The target is a bacterial nucleoside 2-deoxyribosyltransferase.

Target sequence: MDATPRIYMAGPLGFSEAGRHFYHAVLVPFVTSLGYEVLDPWALTDSRKIETVQRLPYGPEKREAWRKLNREMGATNRAAIDRAHGVVAILDGTDVDSGTAAEIGYAFARGKLIVGYRGDVRLSADNEGSTVNLQVEFFIRESGGTIVSRYEDLGPSLRHLRATAP

Starting nanobody, numbered sequentially along the chain: EVQLVESGGGLVQAGGSLRLSCAASGFTFSSADMDWYRQAPGKQRVVVASILSNGDTLYSNSVKGRFTISRDNAKNTVYLQMNSLKPEDTAVYYCAADKRLRRFKFVFYWGQGTQVTVSS

Here is the predicted structure of the unmutated complex.
């Protein structure tokens, strides 16, 4: 029975309409077409739970409901990274998204392959020696991964992942 | 030799409950991450729940709040408690494990599956 390596998709694309469109119409289908199971943090939380909290009146009850849901989402994302064999990290923006950067650091510590995608043409690096924040880039490259500027180039970078049946 | 043996499947009415068990042998169970997958007729096999060696759990949205995955490291067994069952939960349920051999090389193990049928 064939085994399918799992890829956690870290990135901020779910925060914007254009980002969600590109993410769902292009990136996720592309990674899936390469033969990977996608762990999509934007699909791991039930949107009805988010809507329920959003409808609460402003006040202490709403704040506590968000605190509890945020804890659940954080634990879910950590478990998804731990279950993944590799990570695709979307690095677009004038800075790497703070949640994405945190997830990259965690994934590196857990020994995951991390591959970065940056289609953004704006400058983001601390200096001429890197493409993005130096620490983020260090973790990506030291994981055995690379940063690509075209999503079509993700395949060769992910080929390091190997899954075998017994 | 690695073996994963599922049990506890059967026929149940909608709204009912079942508890699946998966007995594992042939590897260090306490350090392994465990999954339950299911495959409905004519559909691809999809993950339902995962429990990592540290006890963290992950659920698909379709079962979250209704199913609970757990593990007993002393018995080398993983469980899936399935409550509030629906006809769309009808599938063959598979226990699965993966083991890291090297930094990027993994071996996957599968059980033979147990049928769960939920009647309306």
């Amino acid at each position: 029975m064939d085994a399918t390596p799992r890829i956690y998709m870290a990135g901020p694309l779910g925060f914007s309409e254009a980002g969600r469109h590109f993410y769902h119409a292009v990136l996720v289908p592309f990674v899936t077409s390469l033969g990977y199971e996608v762990l999509d943090p934007w699909a791991l939380t039930d949107s009805r739970k988010i809507e329920t909290v959003q409808r609460l009146p402003y006040g202490p009850e709403k704040r506590e409901a968000w605190r509890k849901l945020n804890r659940e989402m954080g634990a879910t994302n950590r478990a998804a990274i731990d279950r993944a064999h590799g990570v695709v990290a979307i690095l677009d923006g004038t800075d790497v998204d703070s949640g994405t950067a945190a997830e990259i650091g965690y994934a590196f510590a857990r020994g995951k392959l991390i591959v970065g995608y940056r289609g953004d043409v704006r400058l983001s690096a601390d200096n001429e020696g890197s493409t993005v924040n130096l620490q983020v880039e260090f973790f990506i490259r030291e994981s055995g991964g690379t940063i690509v500027s075209r999503y079509e180039d993700l395949g060769p970078s992910l080929r390091h992942l190997r899954a075998t049946a017994p | 030799e690695v073996q994963l043996v599922e049990s506890g499947g059967g026929l149940v009415q909608a709204g009912g409950s079942l508890r699946l068990s998966c007995a594992a042998s042939g590897f260090t169970f306490s350090s392994a991450d465990m999954d339950w997958y299911r495959q409905a007729p004519g559909k691809q096999r999809v993950v339902v729940a995962s429990i990592l060696s540290n006890g963290d759990t992950l659920y698909s949205n379709s079962v979250k709040g209704r199913f609970t995955i757990s593990r007993d490291n002393a018995k080398n067994t993983v469980y899936l408690q399935m409550n509030s069952l629906k006809p769309e939960d009808t599938a063959v349920y598979y226990c699965a494990a993966d083991k890291r051999l090297r930094r990027f090389k993994f071996v996957f193990y599968w059980g033979q599956g147990t049928q769960v049928t939920v009647s309306s």

All structures and binding effects described here are computed, and would need to be confirmed by experiment.

## Mutant 1: Asp35 to Glu and Asp98 to Leu

Changing the binder's Asp35 to Glu in CDR1 and Asp98 to Leu in CDR3 is predicted to be very harmful. In the parent sequence (the best design so far), Asp35 forms salt bridges with target Arg6 and Arg83, while Asp98 pairs with the same Arg6 and hydrogen-bonds to target His85.

The mutant has no reliable modelled pose. Lengthening one acid and removing the other probably spoils the match to this basic patch, but the two effects cannot be separated. Neither mutation is kept.

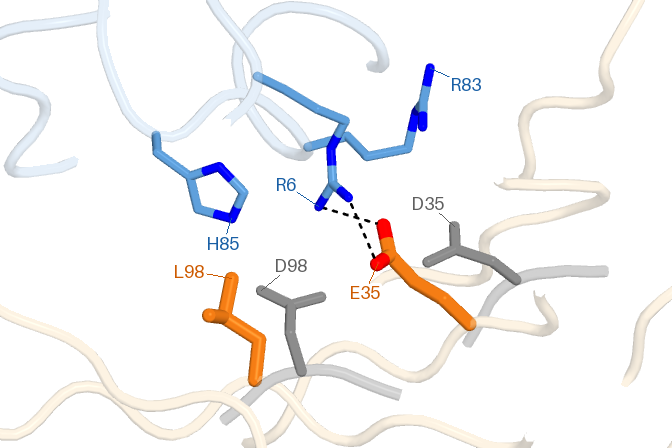
Asp35 to Glu and Asp98 to Leu, with old side chains in gray, new ones in orange, and target Arg6, Arg83 and His85 in blue. Only one of the repeated predictions is pictured each time, with dashes for its possible hydrogen bonds; the text counts only contacts that most of the models share.

## Mutant 2: Asp35 to Tyr

With Asp35 to Tyr as the only mutation, predicted binding is greatly reduced. Tyrosine cannot replace the salt bridges to target Arg6 and Arg83, and the binder can no longer be placed with confidence. The site likely needs a compact acid, so Asp35 stays.

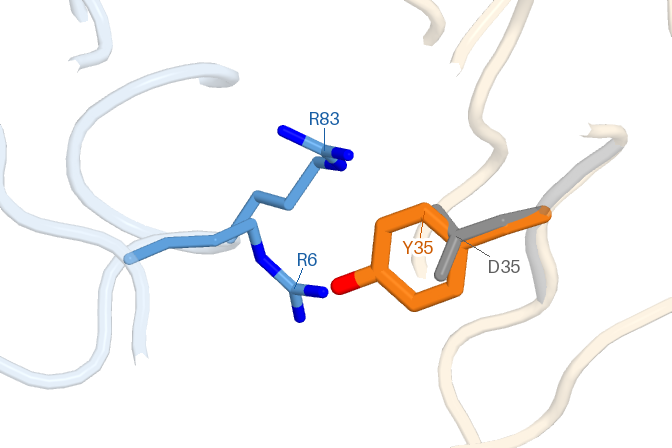
Asp35 to Tyr, overlaid on the parent's pose, with target Arg6 and Arg83.

## Mutant 3: Arg103 to Ser

Arg103 to Ser in CDR3 is computed to be strongly unfavorable. The arginine hydrogen-bonds to the backbone of target Glu142 and Ser143 and rests against Ser143, at the end of a helix. Helix ends of this kind expose carbonyl oxygens that suit a positively charged donor. Serine is presumably too short to reach them, although the mutant's pose is too uncertain to show this. Arg103 is retained.

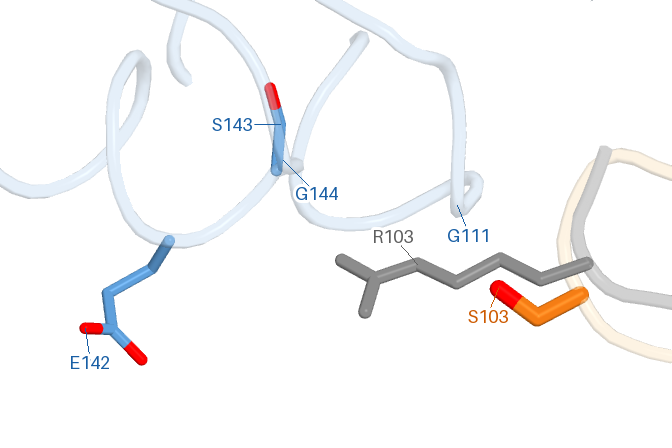
Arg103 to Ser, overlaid on the parent's pose, with target Gly111, Glu142, Ser143 and Gly144.

## Mutant 4: Asp98 to Thr

The predicted effect of Asp98 to Thr is negative. Threonine is small and polar, but it lacks the carboxylate that engages target Arg6 and His85. No dependable pose emerges, so the importance of the charge is inferred from the parent's contacts. The mutation is dropped.

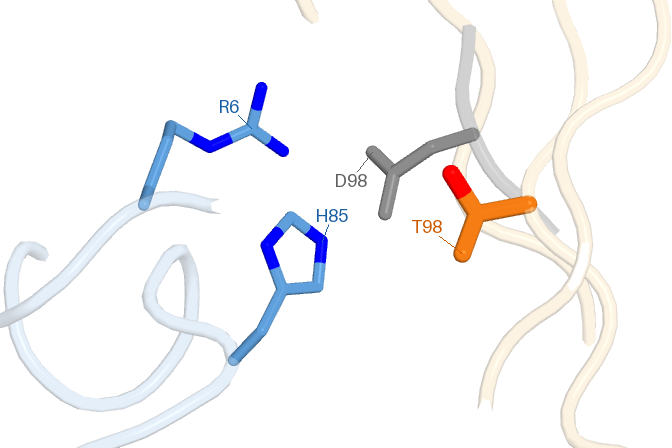
Asp98 to Thr beside target Arg6 and His85.

## Mutant 5: Phe104 to Tyr

Phe104 to Tyr in CDR3 is predicted to be helpful. The phenylalanine lies against target Leu113 and His160, and its backbone hydrogen-bonds to that of target Arg162. Tyrosine preserves all of this, while also touching target Leu161 and hydrogen-bonding to the backbone of target Ser143. Elsewhere, a close approach between binder Asp56 and the similarly charged target Asp82 disappears.

The gain plausibly comes from a hydroxyl that finds a polar partner without disturbing the ring's packing. Tyr104 enters the parent sequence.

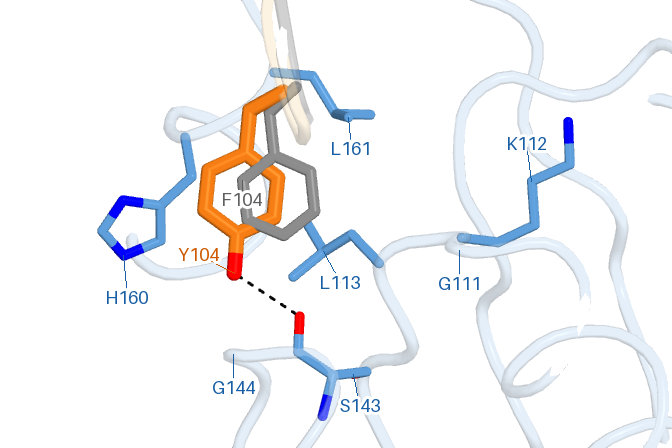
Phe104 to Tyr among target residues including Leu113, Ser143, His160 and Leu161.

## Mutant 6: Asp98 to Glu

Predicted binding is reduced by Asp98 to Glu. Glutamate keeps the salt bridge to target Arg6 and the hydrogen bond to target His85, and also leans on that histidine. However, binder Asp35 loses its own bridge to Arg6. Charge alone therefore seems insufficient, and the extra methylene may upset the arrangement around the arginine. Asp98 stays.

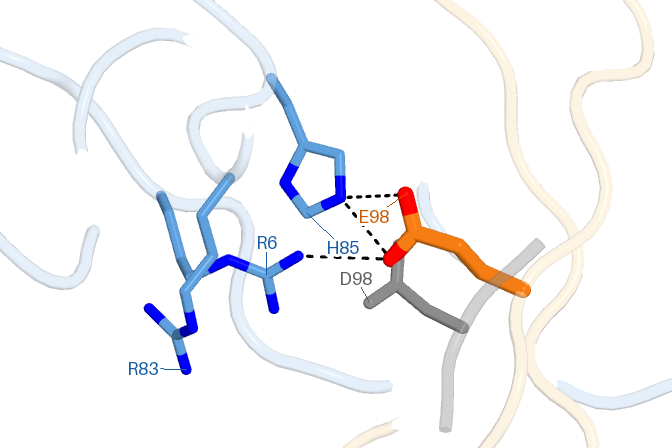
Asp98 to Glu with target Arg6, Arg83 and His85.

## Mutant 7: Phe108 to Ala

The CDR3 mutation Phe108 to Ala is computed to be unfavorable. The phenylalanine sits against target Ala3, His85 and Ala163 and makes a main-chain hydrogen bond with target Thr164. Alanine retains only the Ala3 contact.

The loss spreads along the loop: binder Tyr104 gives up its backbone pairing with target Arg162, as does binder Phe106 with Arg162 and Thr164. The ring appears to hold CDR3 against this target strand, and the parent sequence keeps it.

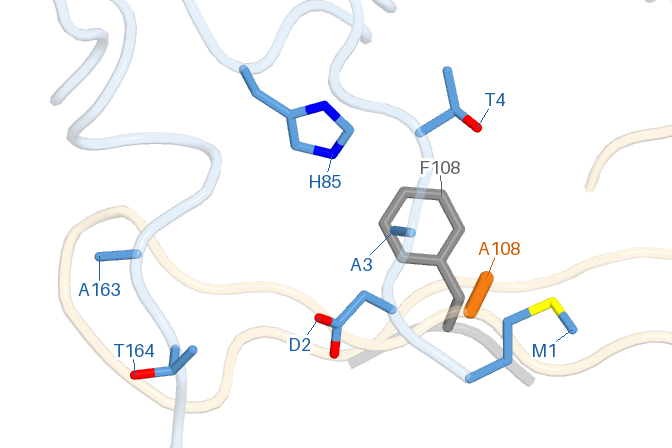
Phe108 to Ala with nearby target residues including Ala3, His85, Ala163 and Thr164.

## Mutant 8: Phe108 to Thr

For Phe108 to Thr, the predicted effect is negative. Threonine only grazes target Ala3, and the same backbone bonds to target Arg162 and Thr164 are lost. Binder Tyr104 picks up contacts with target Ser143 and Gly144, and binder Asp56 again comes close to target Asp82. Although threonine generally favors strands, that apparently cannot make up for the missing ring. The mutant is set aside.

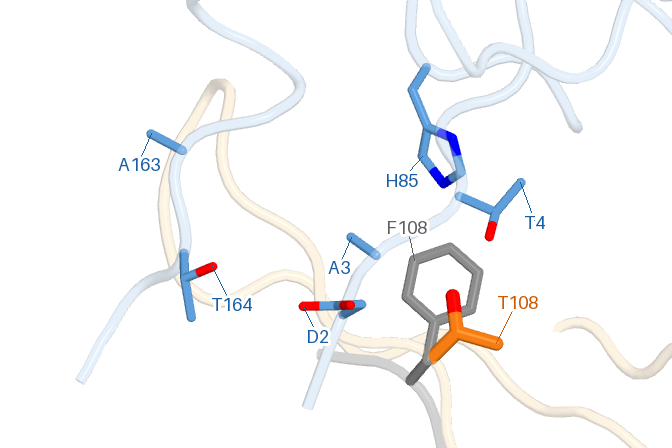
Phe108 to Thr with target residues including Ala3, His85, Ala163 and Thr164.

## Mutant 9: Leu58 to Trp

Leu58 to Trp in CDR2 is predicted to be very harmful. Leucine fits against Thr76, Ala79, Ala80 and Arg83 on a target helix, whereas the mutant yields no trustworthy pose. The indole may be too bulky for a spot where binder and helix already lie close together. Leu58 remains.

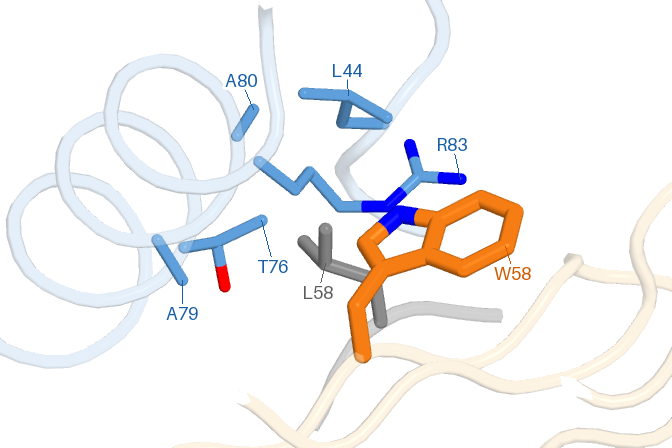
Leu58 to Trp with target Leu44, Thr76, Ala79, Ala80 and Arg83.

## Mutant 10: Lys105 to Glu

With Lys105 to Glu in CDR3, predicted binding is greatly improved. Both side chains make only glancing contact with target Arg162, and binder Arg103 loses its hydrogen bond to the backbone of target Ser143, so the contacts do not explain the gain. Reversing a positive charge near Arg162 might ease longer-range repulsion. Glu105 is carried forward with Tyr104.

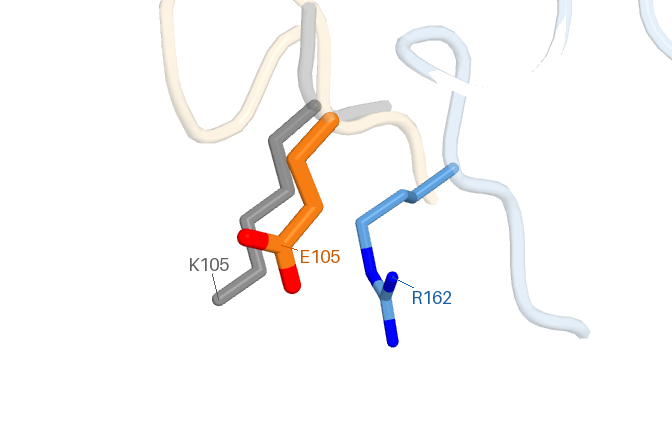
Lys105 to Glu near target Arg162.

## Mutant 11: Asp56 to Trp

Asp56 to Trp in CDR2 is computed to be highly unfavorable. The aspartate has mixed surroundings, forming a salt bridge with target Arg78 while lying near the negative charge of target Asp82. The mutant's placement is uncertain, leaving no new contacts to interpret. One possibility is that the salt bridge is given up for a ring that has no room among its present neighbors. The parent sequence is unchanged.

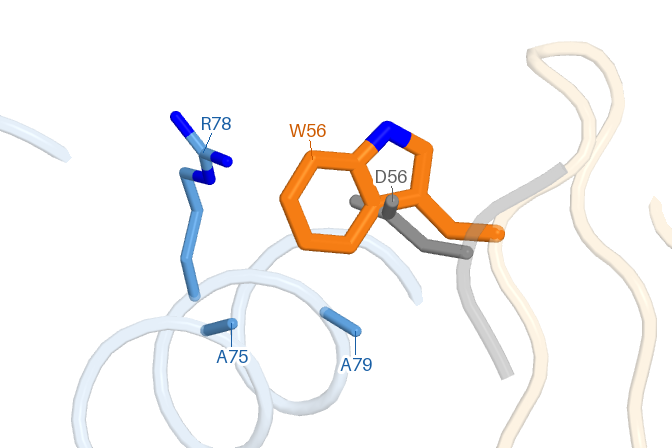
Asp56 to Trp with target Ala75, Arg78 and Ala79.

## Mutant 12: Tyr104 to Gly

The predicted effect of Tyr104 to Gly is strongly negative. In the current parent, tyrosine contacts target Lys112, Leu113, Ser143 and Leu161 and hydrogen-bonds to the Ser143 backbone. Glycine keeps only the main-chain bond to target Arg162. Binder Arg103 trades its bond to target Glu142 for contacts with the target's Phe108 and Gly111, and binder Tyr37 loses a hydrogen bond to target Glu37.

Removing the ring likely leaves a gap and loosens the loop. Tyr104 is kept.

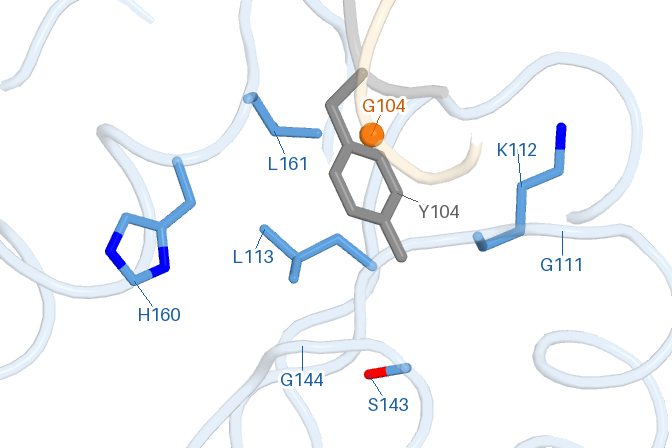
Tyr104 to Gly among target residues including Lys112, Leu113, Ser143 and Leu161.

## Mutant 13: Leu52 to Gly and Asp56 to Trp

Together, Leu52 to Gly and Asp56 to Trp in CDR2 are computed to be favorable. Leu52 rests on target Asp82 in the parent, while glycine makes no lasting contact. Trp56 exchanges the salt bridge to target Arg78 for packing across target Ala79, Asp82 and Arg83, and removes the like-charge pairing with Asp82.

The binder's framework adjusts too. Tyr37 hydrogen-bonds to target Arg83 instead of Arg6 and Glu37, Val47 leaves target Glu37, and Asn61 meets target Asp46.

Since Trp56 alone is predicted to be very harmful in the same parent, its value depends on Gly52. Removing the leucine probably clears room for the indole to lie on the helix. Both mutations join the parent sequence.

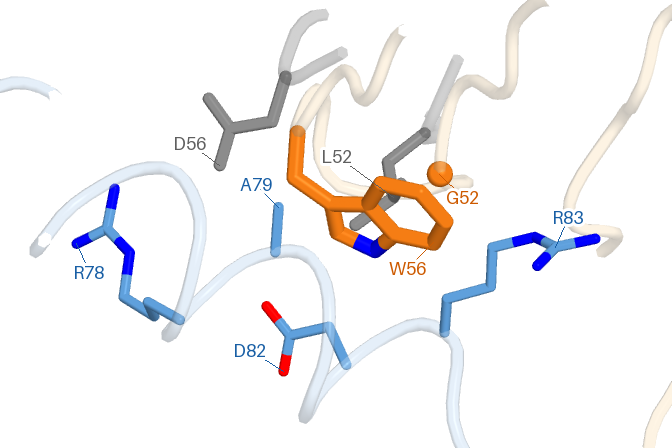
Leu52 to Gly and Asp56 to Trp with target Arg78, Ala79, Asp82 and Arg83.

## Mutant 14: Leu58 to Trp

When Leu58 to Trp is made alongside Gly52 and Trp56, predicted binding is sharply reduced. Leucine covers target Thr76, Ala79 and Ala80, but tryptophan reaches only target Arg83. That arginine loses its salt bridge with binder Asp35 and its hydrogen bond with binder Tyr37, and Trp56 comes away from target Ala79. Excess bulk is a reasonable explanation in both backgrounds, and Leu58 stays.

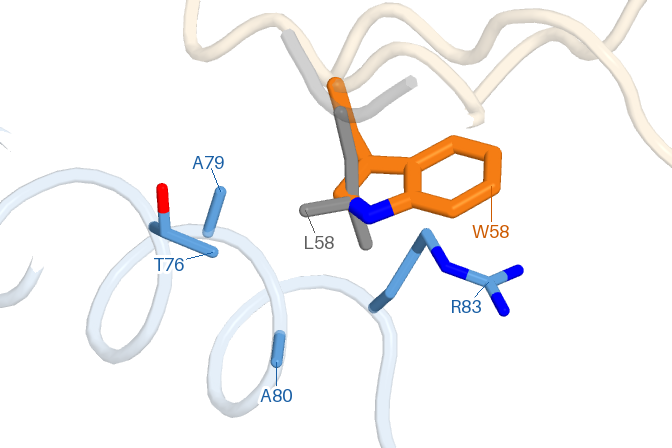
Leu58 to Trp with target Thr76, Ala79, Ala80 and Arg83.

## Mutant 15: Thr57 to Asn

Thr57 to Asn in CDR2 is predicted to be harmless, with no clear benefit. Either residue merely brushes target Ala79, which suggests that this side chain contributes little to the interface. The parent sequence keeps Thr57.

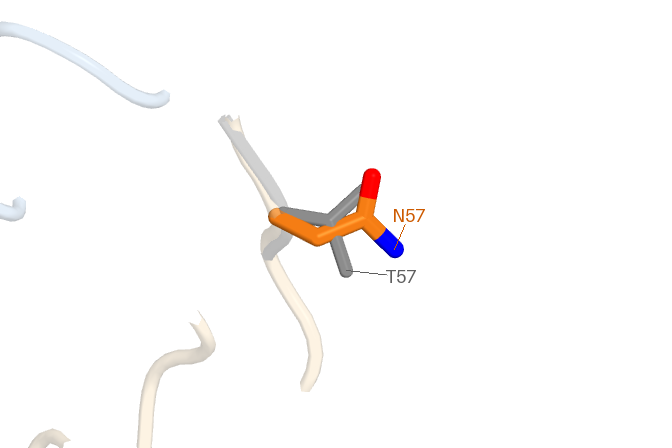
Thr57 to Asn, with no target residue near enough to be drawn.

## Mutant 16: Trp56 to Asp

Reverting Trp56 to Asp while keeping Gly52 has a negative predicted effect. Aspartate regains the salt bridge to target Arg78 and still touches Ala79, but it no longer packs against Asp82 or Arg83, and its charge again lies near Asp82. Target Arg83 gains a salt bridge with binder Asp33 while losing contact with binder Tyr37 and Val47.

The tryptophan thus appears to contribute in its own right once position 52 is small. Trp56 is retained.

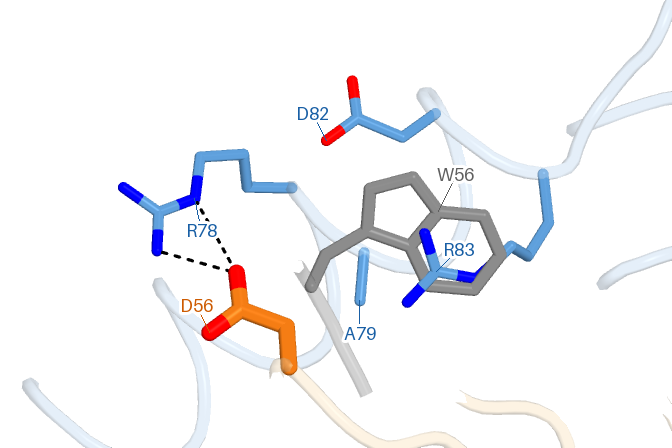
Trp56 to Asp with target Arg78, Ala79, Asp82 and Arg83.

## Mutant 17: Phe108 to Glu

Phe108 to Glu is computed to be strongly unfavorable. Glutamate keeps the contact with target Ala3, hydrogen-bonds to the backbone of target Thr4 and forms a salt bridge with target Arg6. Yet the pose shifts, packing against target His85 and Ala163 is lost, and binder residues 104, 106 and 108 no longer pair with the target strand.

As with alanine and threonine, that pairing seems to depend on the ring, and new polar contacts do not compensate. The mutation is not kept.

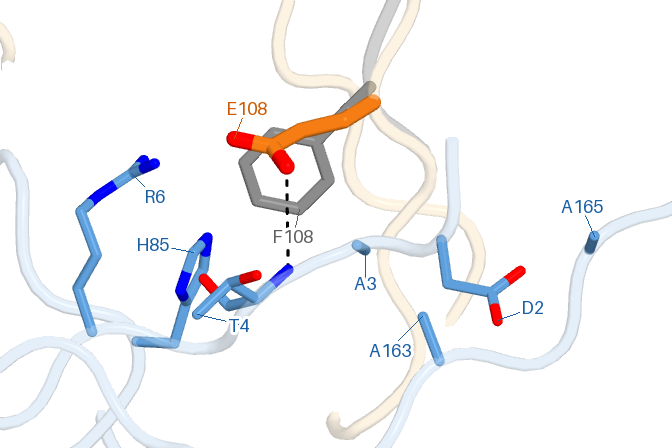
Phe108 to Glu with target residues including Ala3, Thr4, Arg6, His85 and Ala163.

## Final design

The best design carries Leu52 to Gly, Asp56 to Trp, Phe104 to Tyr and Lys105 to Glu. Its predicted binding is greatly improved over the start, and its interface is modelled with confidence.

Final sequence: EVQLVESGGGLVQAGGSLRLSCAASGFTFSSADMDWYRQAPGKQRVVVASIGSNGWTLYSNSVKGRFTISRDNAKNTVYLQMNSLKPEDTAVYYCAADKRLRRYEFVFYWGQGTQVTVSS

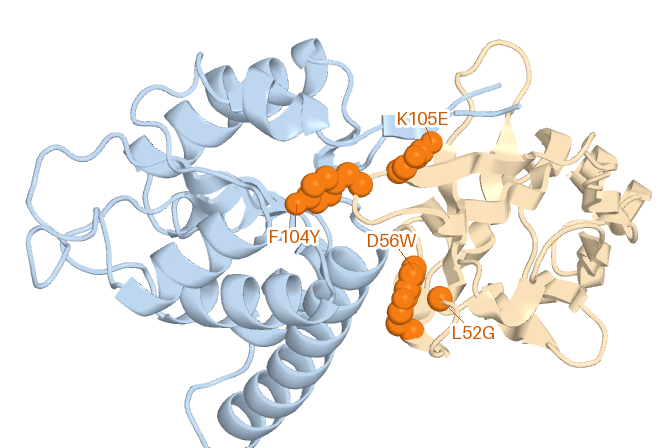
The whole final complex, with the target in pale blue, the binder in pale orange and the side chains that differ from the start as orange spheres.

## What the target wants from a binder

The predictions favor short acids at binder positions 35 and 98, facing the patch formed by target Arg6, Arg83 and His85. They also favor a CDR3 that pairs with the target backbone at Arg162 and Thr164, supported by phenylalanine at 108 and tyrosine at 104. Arginine at 103 reaches the end of a target helix, and glutamate is preferred to lysine at 105, although direct contacts do not show why.

Against the target helix from Thr76 to Arg83, the favored combination is a medium-sized leucine at 58 and tryptophan at 56, with glycine at 52. Position 57 accepts either threonine or asparagine.

The predictions argue against neutralizing or enlarging the acids at 35 and 98, shortening Arg103, removing the rings at 104 or 108, placing tryptophan at 58, or introducing Trp56 while Leu52 remains.